Q: The target is a bacterial hemerythrin, with this sequence: MAYIDWNESYSVGVKTMDDQHKKLIGMINQLHDAMKEGKGSSEIGSVLSGLSDYTKYHFTAEEKLLKENNYPMLLIQENRHKEFITKLDEFQKDVSSKNLAISLKVRDFLRDWLINHISGEDKKYMKYLNDKGIN
The starting design is this minibinder: SSSFSPAEEHMFEFFFLLLAILFALEEEERRGGPLSSEDVDAVFRRAQDTMQEWKDEIRRRSQ

Structure prediction before any mutation:
Amino acid sequence: MAYIDWNESYSVGVKTMDDQHKKLIGMINQLHDAMKEGKGSSEIGSVLSGLSDYTKYHFTAEEKLLKENNYPMLLIQENRHKEFITKLDEFQKDVSSKNLAISLKVRDFLRDWLINHISGEDKKYMKYLNDKGIN
Amino acid sequence: SSSFSPAEEHMFEFFFLLLAILFALEEEERRGGPLSSEDVDAVFRRAQDTMQEWKDEIRRRSQ
Repeated sequence: MAYIDWNESYSVGVKTMDDQHKKLIGMINQLHDAMKEGKGSSEIGSVLSGLSDYTKYHFTAEEKLLKENNYPMLLIQENRHKEFITKLDEFQKDVSSKNLAISLKVRDFLRDWLINHISGEDKKYMKYLNDKGIN
Repeated sequence: SSSFSPAEEHMFEFFFLLLAILFALEEEERRGGPLSSEDVDAVFRRAQDTMQEWKDEIRRRSQ
């Protein structure tokens, strides 16, 4: 029994998005189970690397979709994505070098980035795509 | 709380995993070694609680 099992209620009806969601759930389970086995430190780097790959894949796919549909604020979205990837890369390096003093700044960055993105930028592009019939 | 789109919920799970990593690193440094099973449960619960706080703030800003 996994820490989180996939449930069909999580499906968004788009295979590529559901596949990415299942991969993310897999990474959550991987970290949880490894930590329960006393392997936390050895697995954190691997999971974080997987998250970095997931992020780059997701942002690239999103940017391609927005570009194909002539989203007017694509450059703004791309710049937000670049900022996040840069911070995530810095976090990976800090974890690898065991520089944990920066972890608190990463939490504050994550909070602000998520709140601002959900409350503003992602809603704008989702409305734009929906208005064009792309769900 | 259940008004978030599936895409938003995916993003929350992503950030939940990042929070779990951050809190695991904090706790391992504090302990100087591997976490007990109870410590792991607490780390994941703390990440869930923090994520819920952020979701609540997002909802407040939508009002």
How does it sit?

A: Every structure and outcome here is computed, with no experiment behind it. The binder has two helices. The first lays Phe14, Phe15, Leu17, Leu18, Ile21, Leu22 and Leu25 against hydrophobic target residues, including Leu51, Phe84, Phe91 and Leu110. On the second, Phe44 meets target Tyr3, Leu31, His32 and Met35, while Trp54 meets target Arg107, Leu110, Arg111 and Leu114. This design is the reference until a mutant beats it.

Q: Is Ala7His/Glu29Ile predicted to be the better binder?

A: No, it is predicted to be far worse. On the first helix, His7 presses on target Val12, which alanine only grazed, and Ile29 lies against target Ser41, whereas glutamate met Leu100. Binder Phe12 loses target Leu114, and binder Glu13 loses its hydrogen bond and packing with target His21. The helix may be seated differently, though neither mutation can be singled out.

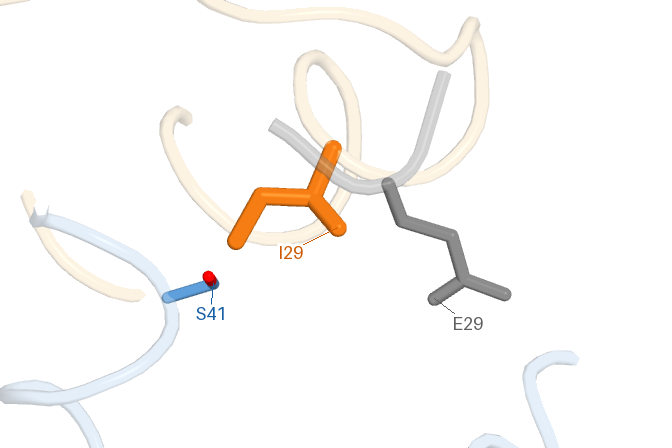
Glu29Ile near target Ser41, with the old binder laid onto the new pose; old side chains are gray, new ones orange and target residues blue. In every panel, a dashed line is a polar contact in that particular model; only those that persist from model to model count as bonds in the text.

Q: Does Leu18Tyr/Leu19Lys weaken or strengthen binding?

A: It greatly weakens predicted binding, leaving no reliable pose. Leu18 sits against target Leu51 and Leu110, where a bulky, hydroxyl-tipped ring may not fit. Leu19 only brushes target Arg107, and lysine could bring a like charge near it.

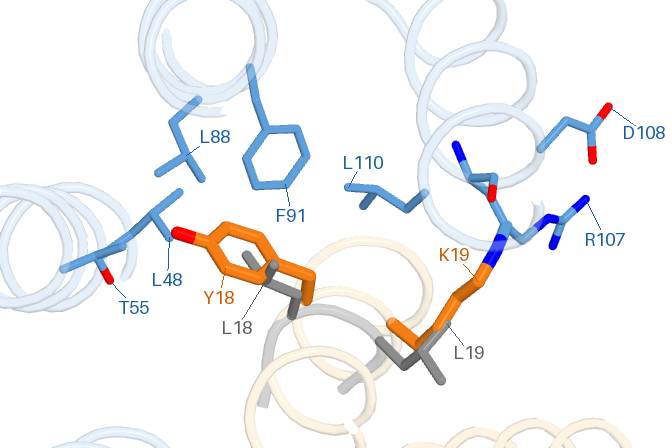
Leu18Tyr/Leu19Lys with target Leu48, Phe91, Arg107 and Leu110.

Q: If we swap in Leu25Val/Glu26Ala, does the binder hold on any differently?

A: Not really; the predicted hold is about the same. Val25 keeps target Ile44 and Leu100 and trades Phe91 for Val95, so a smaller hydrophobic side chain seems adequate. Glu26 has no steady contact to lose, and alanine just skims target Leu100. The starting design remains the reference.

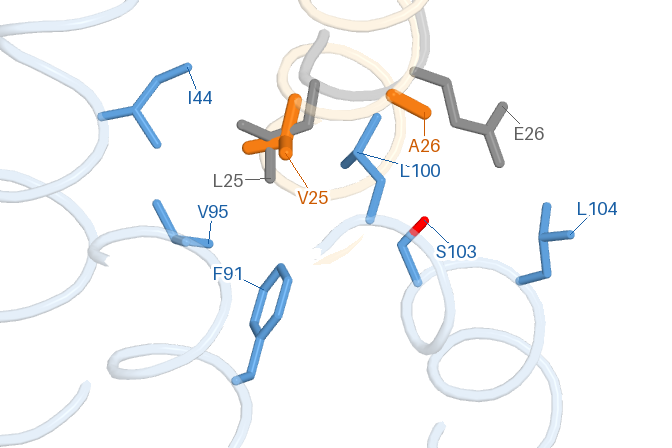
Leu25Val/Glu26Ala with target Ile44, Phe91, Val95 and Leu100.

Q: Is Leu22Trp/Trp54Asp predicted to bind better?

A: No, it is predicted to be worse. Trp22 keeps target Phe91 and Arg107 but exchanges Val106 for Ser103. Asp54 forms a salt bridge with target Arg111, yet gives up tryptophan's packing on Arg107, Leu110 and Leu114. Binder Phe15 also leaves target Phe84 and Leu110. The new charge pairing apparently cannot repay the lost hydrophobic contact.

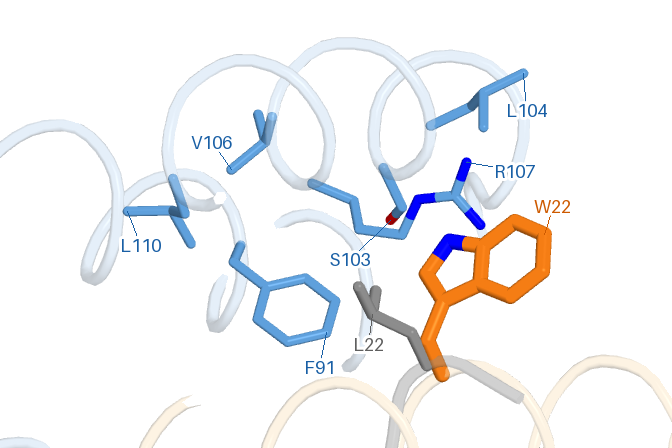
Leu22Trp with target Phe91, Ser103, Val106 and Arg107.

Q: Does Phe44Trp/Gln48Glu weaken or strengthen binding?

A: It strengthens predicted binding and becomes the reference. On the second helix, Trp44 retains phenylalanine's partners and also reaches target Ile28, while Glu48 preserves glutamine's hydrogen bond to target Tyr3. Binder Met11 gains target His117, and binder Ile21 gains target Leu31. The larger ring plausibly fills its patch better, although the two mutations are not tested apart.

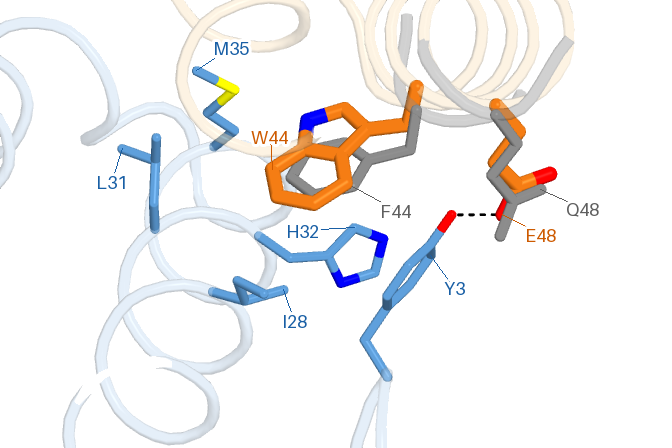
Phe44Trp/Gln48Glu with target Tyr3, Ile28, Leu31, His32 and Met35.

Q: With Leu22Gln/Ser37Val swapped in, does the hold change?

A: Yes, it is predicted to loosen. Leu22 nestles against target Phe91, Val106 and Arg107, whereas polar glutamine makes only glancing contact in that area. On the second helix, Val37 rests on target Lys36 without the hydrogen bonds that serine makes to it. Either loss could contribute.

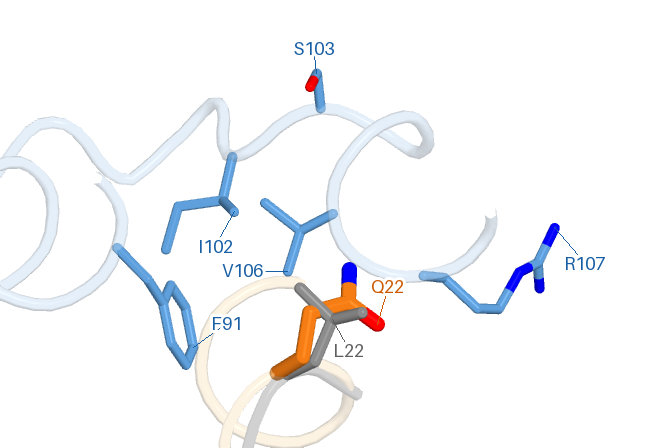
Leu22Gln with target Phe91, Ser103, Val106 and Arg107.

Q: Is His10Met/Trp54Phe predicted to be the better binder?

A: No, it is predicted to be comparable. Met10, early in the first helix, keeps target Gln20 and His21 but loses histidine's hydrogen bond and packing with target Tyr54. Phe54 retains target Arg111 and Leu114 while losing Leu110, and binder Met51 now meets target Leu114 too. A smaller aromatic ring seems to suffice. The reference is unchanged.

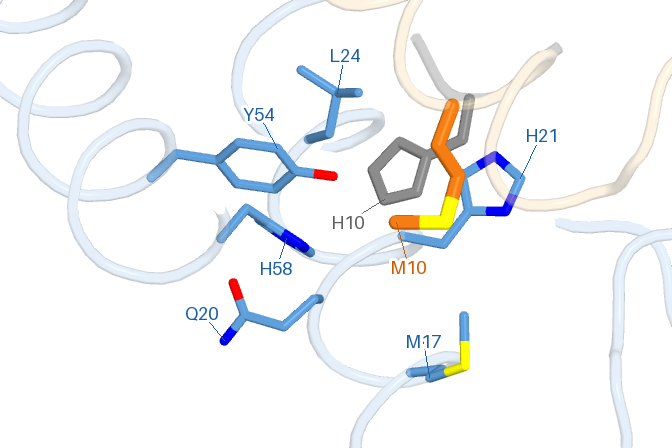
His10Met with target Gln20, His21 and Tyr54.

Q: Does Leu18Phe/Leu22Arg weaken or strengthen binding?

A: Predicted binding weakens sharply, and no dependable pose emerges. Phenylalanine may crowd the space by target Leu51 and Leu110, as tyrosine may at the same position. Arginine would put a positive charge by target Phe91 and Val106, close to the similarly charged Arg107. Their separate costs are unknown.

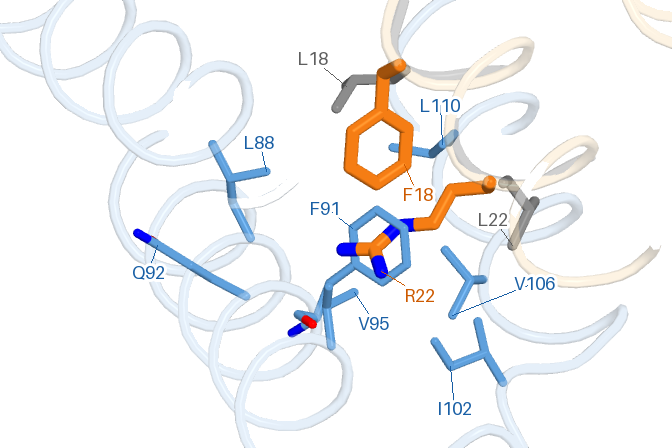
Leu18Phe/Leu22Arg laid onto the earlier design's pose, with target Leu88, Phe91, Val106 and Leu110.

Q: If we swap in His10Thr/Trp54Tyr, does the binder hold on differently?

A: Not really; the predicted hold is much as before. Thr10 hydrogen-bonds to target His21, where histidine bonded to target Tyr54. The binder's new Tyr54 packs against target Arg111 and Leu114, just as phenylalanine does. Both positions appear to allow some variety, and the reference stands.

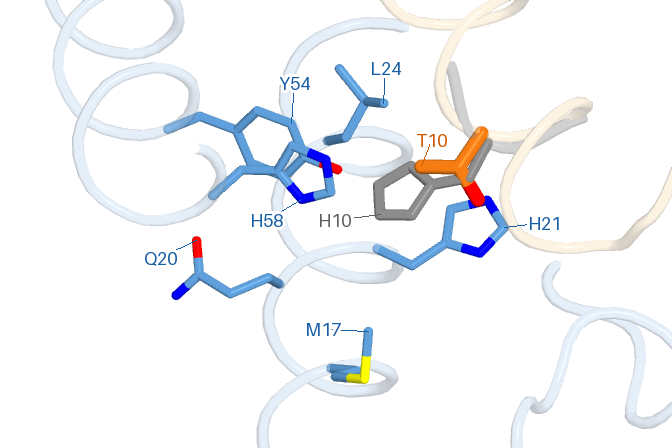
His10Thr with target Gln20, His21 and Tyr54.

Q: Is Glu26Pro/Glu29Arg predicted to bind better?

A: No, it is predicted to be far worse, with no convincing pose. In the reference, Glu26 grazes target Ser103 and Glu29 rests on target Leu100, modest contacts that hardly explain this result. Proline may disrupt the first helix, since it cannot donate a backbone hydrogen bond, and the charge reversal at 29 could also matter.

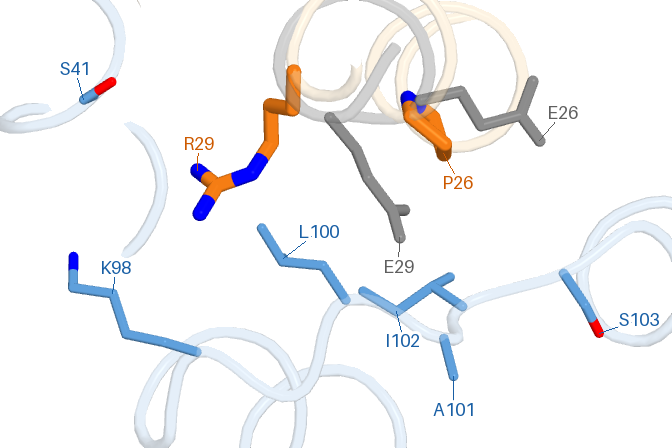
Glu26Pro/Glu29Arg laid onto the earlier design's pose, with target Ser41, Leu100 and Ser103.

Q: Does Ala24Val/Arg61Glu weaken or strengthen binding?

A: It weakens predicted binding. Val24 adds target Ile44 to alanine's contact with Met35, but binder Trp44 loses target Ile28. At the end of the second helix, Glu61 removes a like-charge pairing with target Arg111, yet scarcely reaches target Ile115 and Ser119, against which arginine packs. Binder Glu57 gains a salt bridge to target Arg111, so the lost packing may outweigh the more favorable charges.

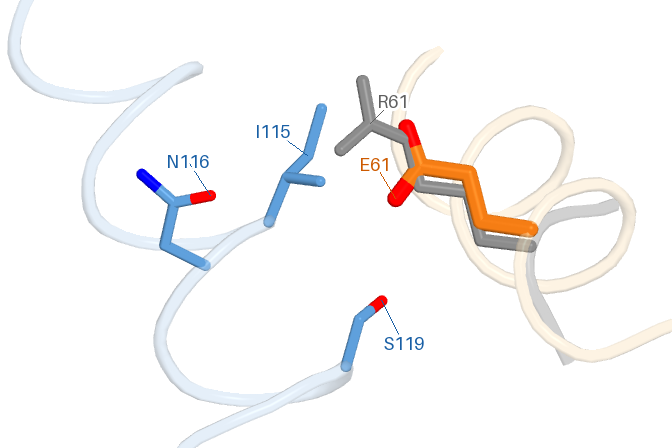
Arg61Glu with target Ile115, Asn116 and Ser119.

Q: If we swap in Glu13Lys/Ala20Val, does the hold change?

A: Yes, it is predicted to hold on better, and this becomes the reference, with Trp44 and Glu48 carried along. Lys13 gives up glutamate's hydrogen bond to target His21 but packs against target Ile4, Tyr10, His21 and Ile25, probably helped by its long hydrocarbon stem. Val20, also on the first helix, only brushes target Leu31 and Met35, much as alanine brushes Met35. The contacts point toward lysine, though no mutant isolates it.

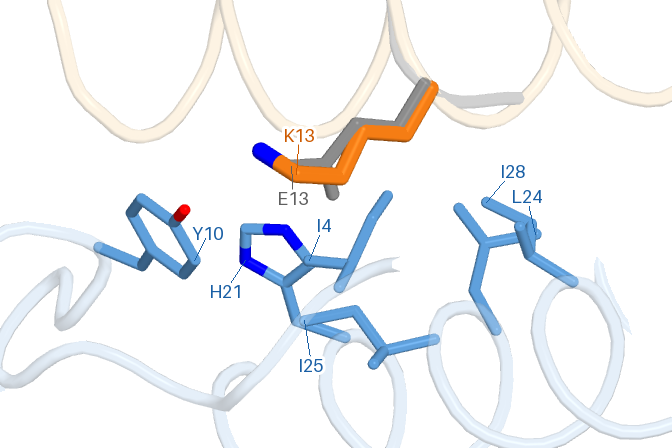
Glu13Lys with target Ile4, Tyr10, His21 and Ile25.

Q: Is His10Tyr/Ser37Asp predicted to be the better binder?

A: No, it is predicted to be comparable, so the reference stays. The binder's Tyr10 lies against target His21 and Leu24, dropping histidine's contacts with Gln20 and Tyr54. Asp37 loses serine's hydrogen bond to target Lys36 and hardly meets it, despite the opposite charge. That bond seems dispensable, which casts suspicion on glutamine in Leu22Gln/Ser37Val.

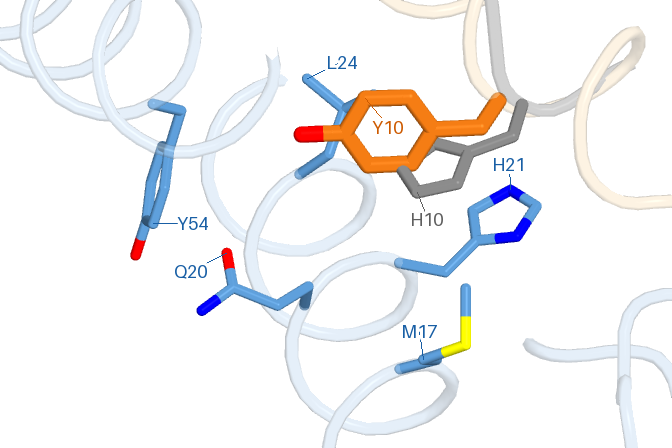
His10Tyr with target Gln20, His21, Leu24 and Tyr54.

Q: Does Leu17Met/Glu26Arg weaken or strengthen binding?

A: It weakens predicted binding severely, and the pose becomes uncertain. Leu17 fits among target Met27, Ile28, Leu31, Val47 and Leu51, a site that may prefer its branched shape to flexible methionine. Glu26 only skims target Ser103, and a mutant with alanine there fares about the same as its reference, but arginine's bulk and positive charge could still do harm.

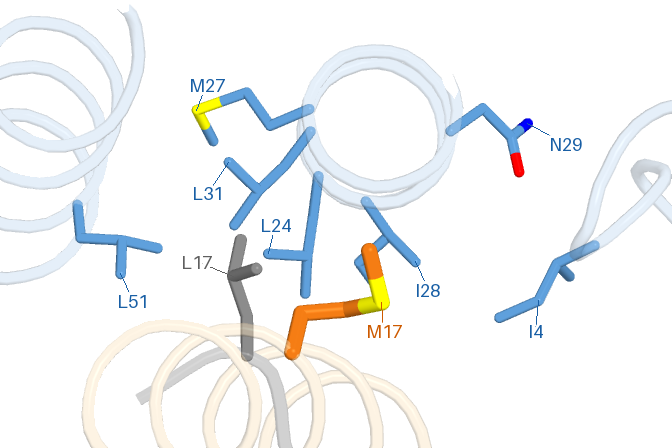
Leu17Met laid onto the earlier design's pose, with target Met27, Ile28, Leu31 and Leu51.

Q: With Leu22Gln/Asp41Glu swapped in, does the binder hold on differently?

A: Yes, it is predicted to lose much of its hold, with no trustworthy pose. Glutamine again replaces leucine against target Phe91, Val106 and Arg107. Asp41, on the second helix, forms a salt bridge with target Lys36, which the longer glutamate might disturb. The drop exceeds that of Leu22Gln/Ser37Val, but both the accompanying mutation and the reference differ, so the extra cost cannot be assigned.

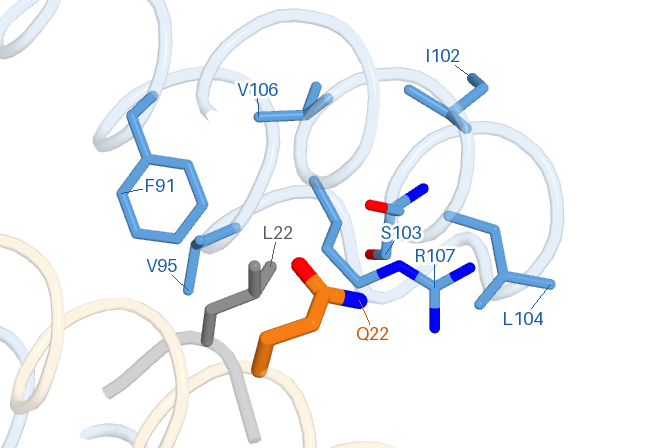
Leu22Gln with target Phe91, Val106 and Arg107.

Q: Is Pro6Leu/Phe16Tyr predicted to bind better?

A: No, it is predicted to be comparable. At the start of the first helix, Leu6 adds target Val12 to proline's contact with target Tyr10. Tyr16 hydrogen-bonds to target Tyr3 in place of phenylalanine's packing on Tyr3 and Ile28. Binder His10 switches hydrogen-bond partners, and binder Lys13 loses target Ile4. The gains and losses seem to cancel.

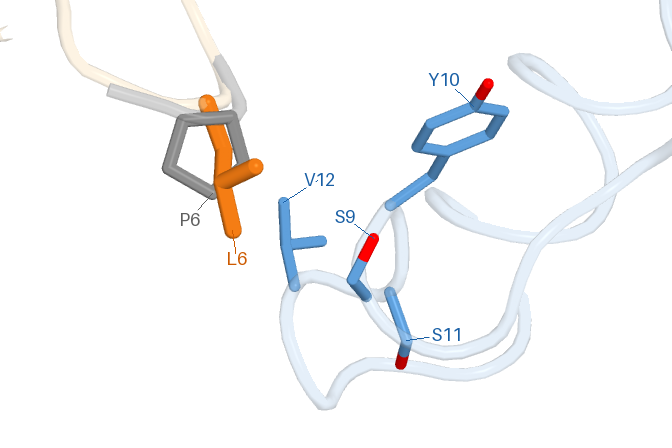
Pro6Leu with target Ser9, Tyr10, Ser11 and Val12.

Q: Which design is best overall?

A: The one carrying Glu13Lys/Ala20Val/Phe44Trp/Gln48Glu, which has a confidently modelled interface and is predicted to bind far better than the start. Its sequence is: SSSFSPAEEHMFKFFFLLLVILFALEEEERRGGPLSSEDVDAVWRRAEDTMQEWKDEIRRRSQ

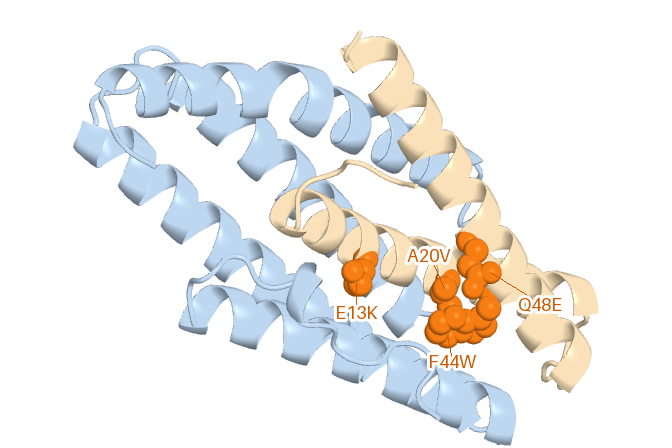
The whole final complex, with the target pale blue, the binder pale orange and side chains that differ from the start as orange spheres.

Q: What does this target want from a binder?

A: The predictions favor a hydrophobic first helix, with phenylalanines at binder positions 14 and 15, isoleucine at 21, leucine or valine at 25, and leucines at 17, 18 and 22. Every mutant replacing one of those last three leucines fares worse, though each carries a second mutation. Lysine at 13, introduced with Val20, is favored against the target's Ile4, Tyr10, His21 and Ile25.

On the second helix, they favor tryptophan at 44 over target Ile28, Leu31 and Met35, a hydrogen-bonding partner for target Tyr3 at 48, and an aromatic ring at 54 against target Arg111 and Leu114. Binder position 10 accepts varied side chains.

The predictions argue against aromatic bulk at binder position 18, polar, charged or oversized residues at 22, proline within the first helix, and giving up hydrophobic packing for a salt bridge.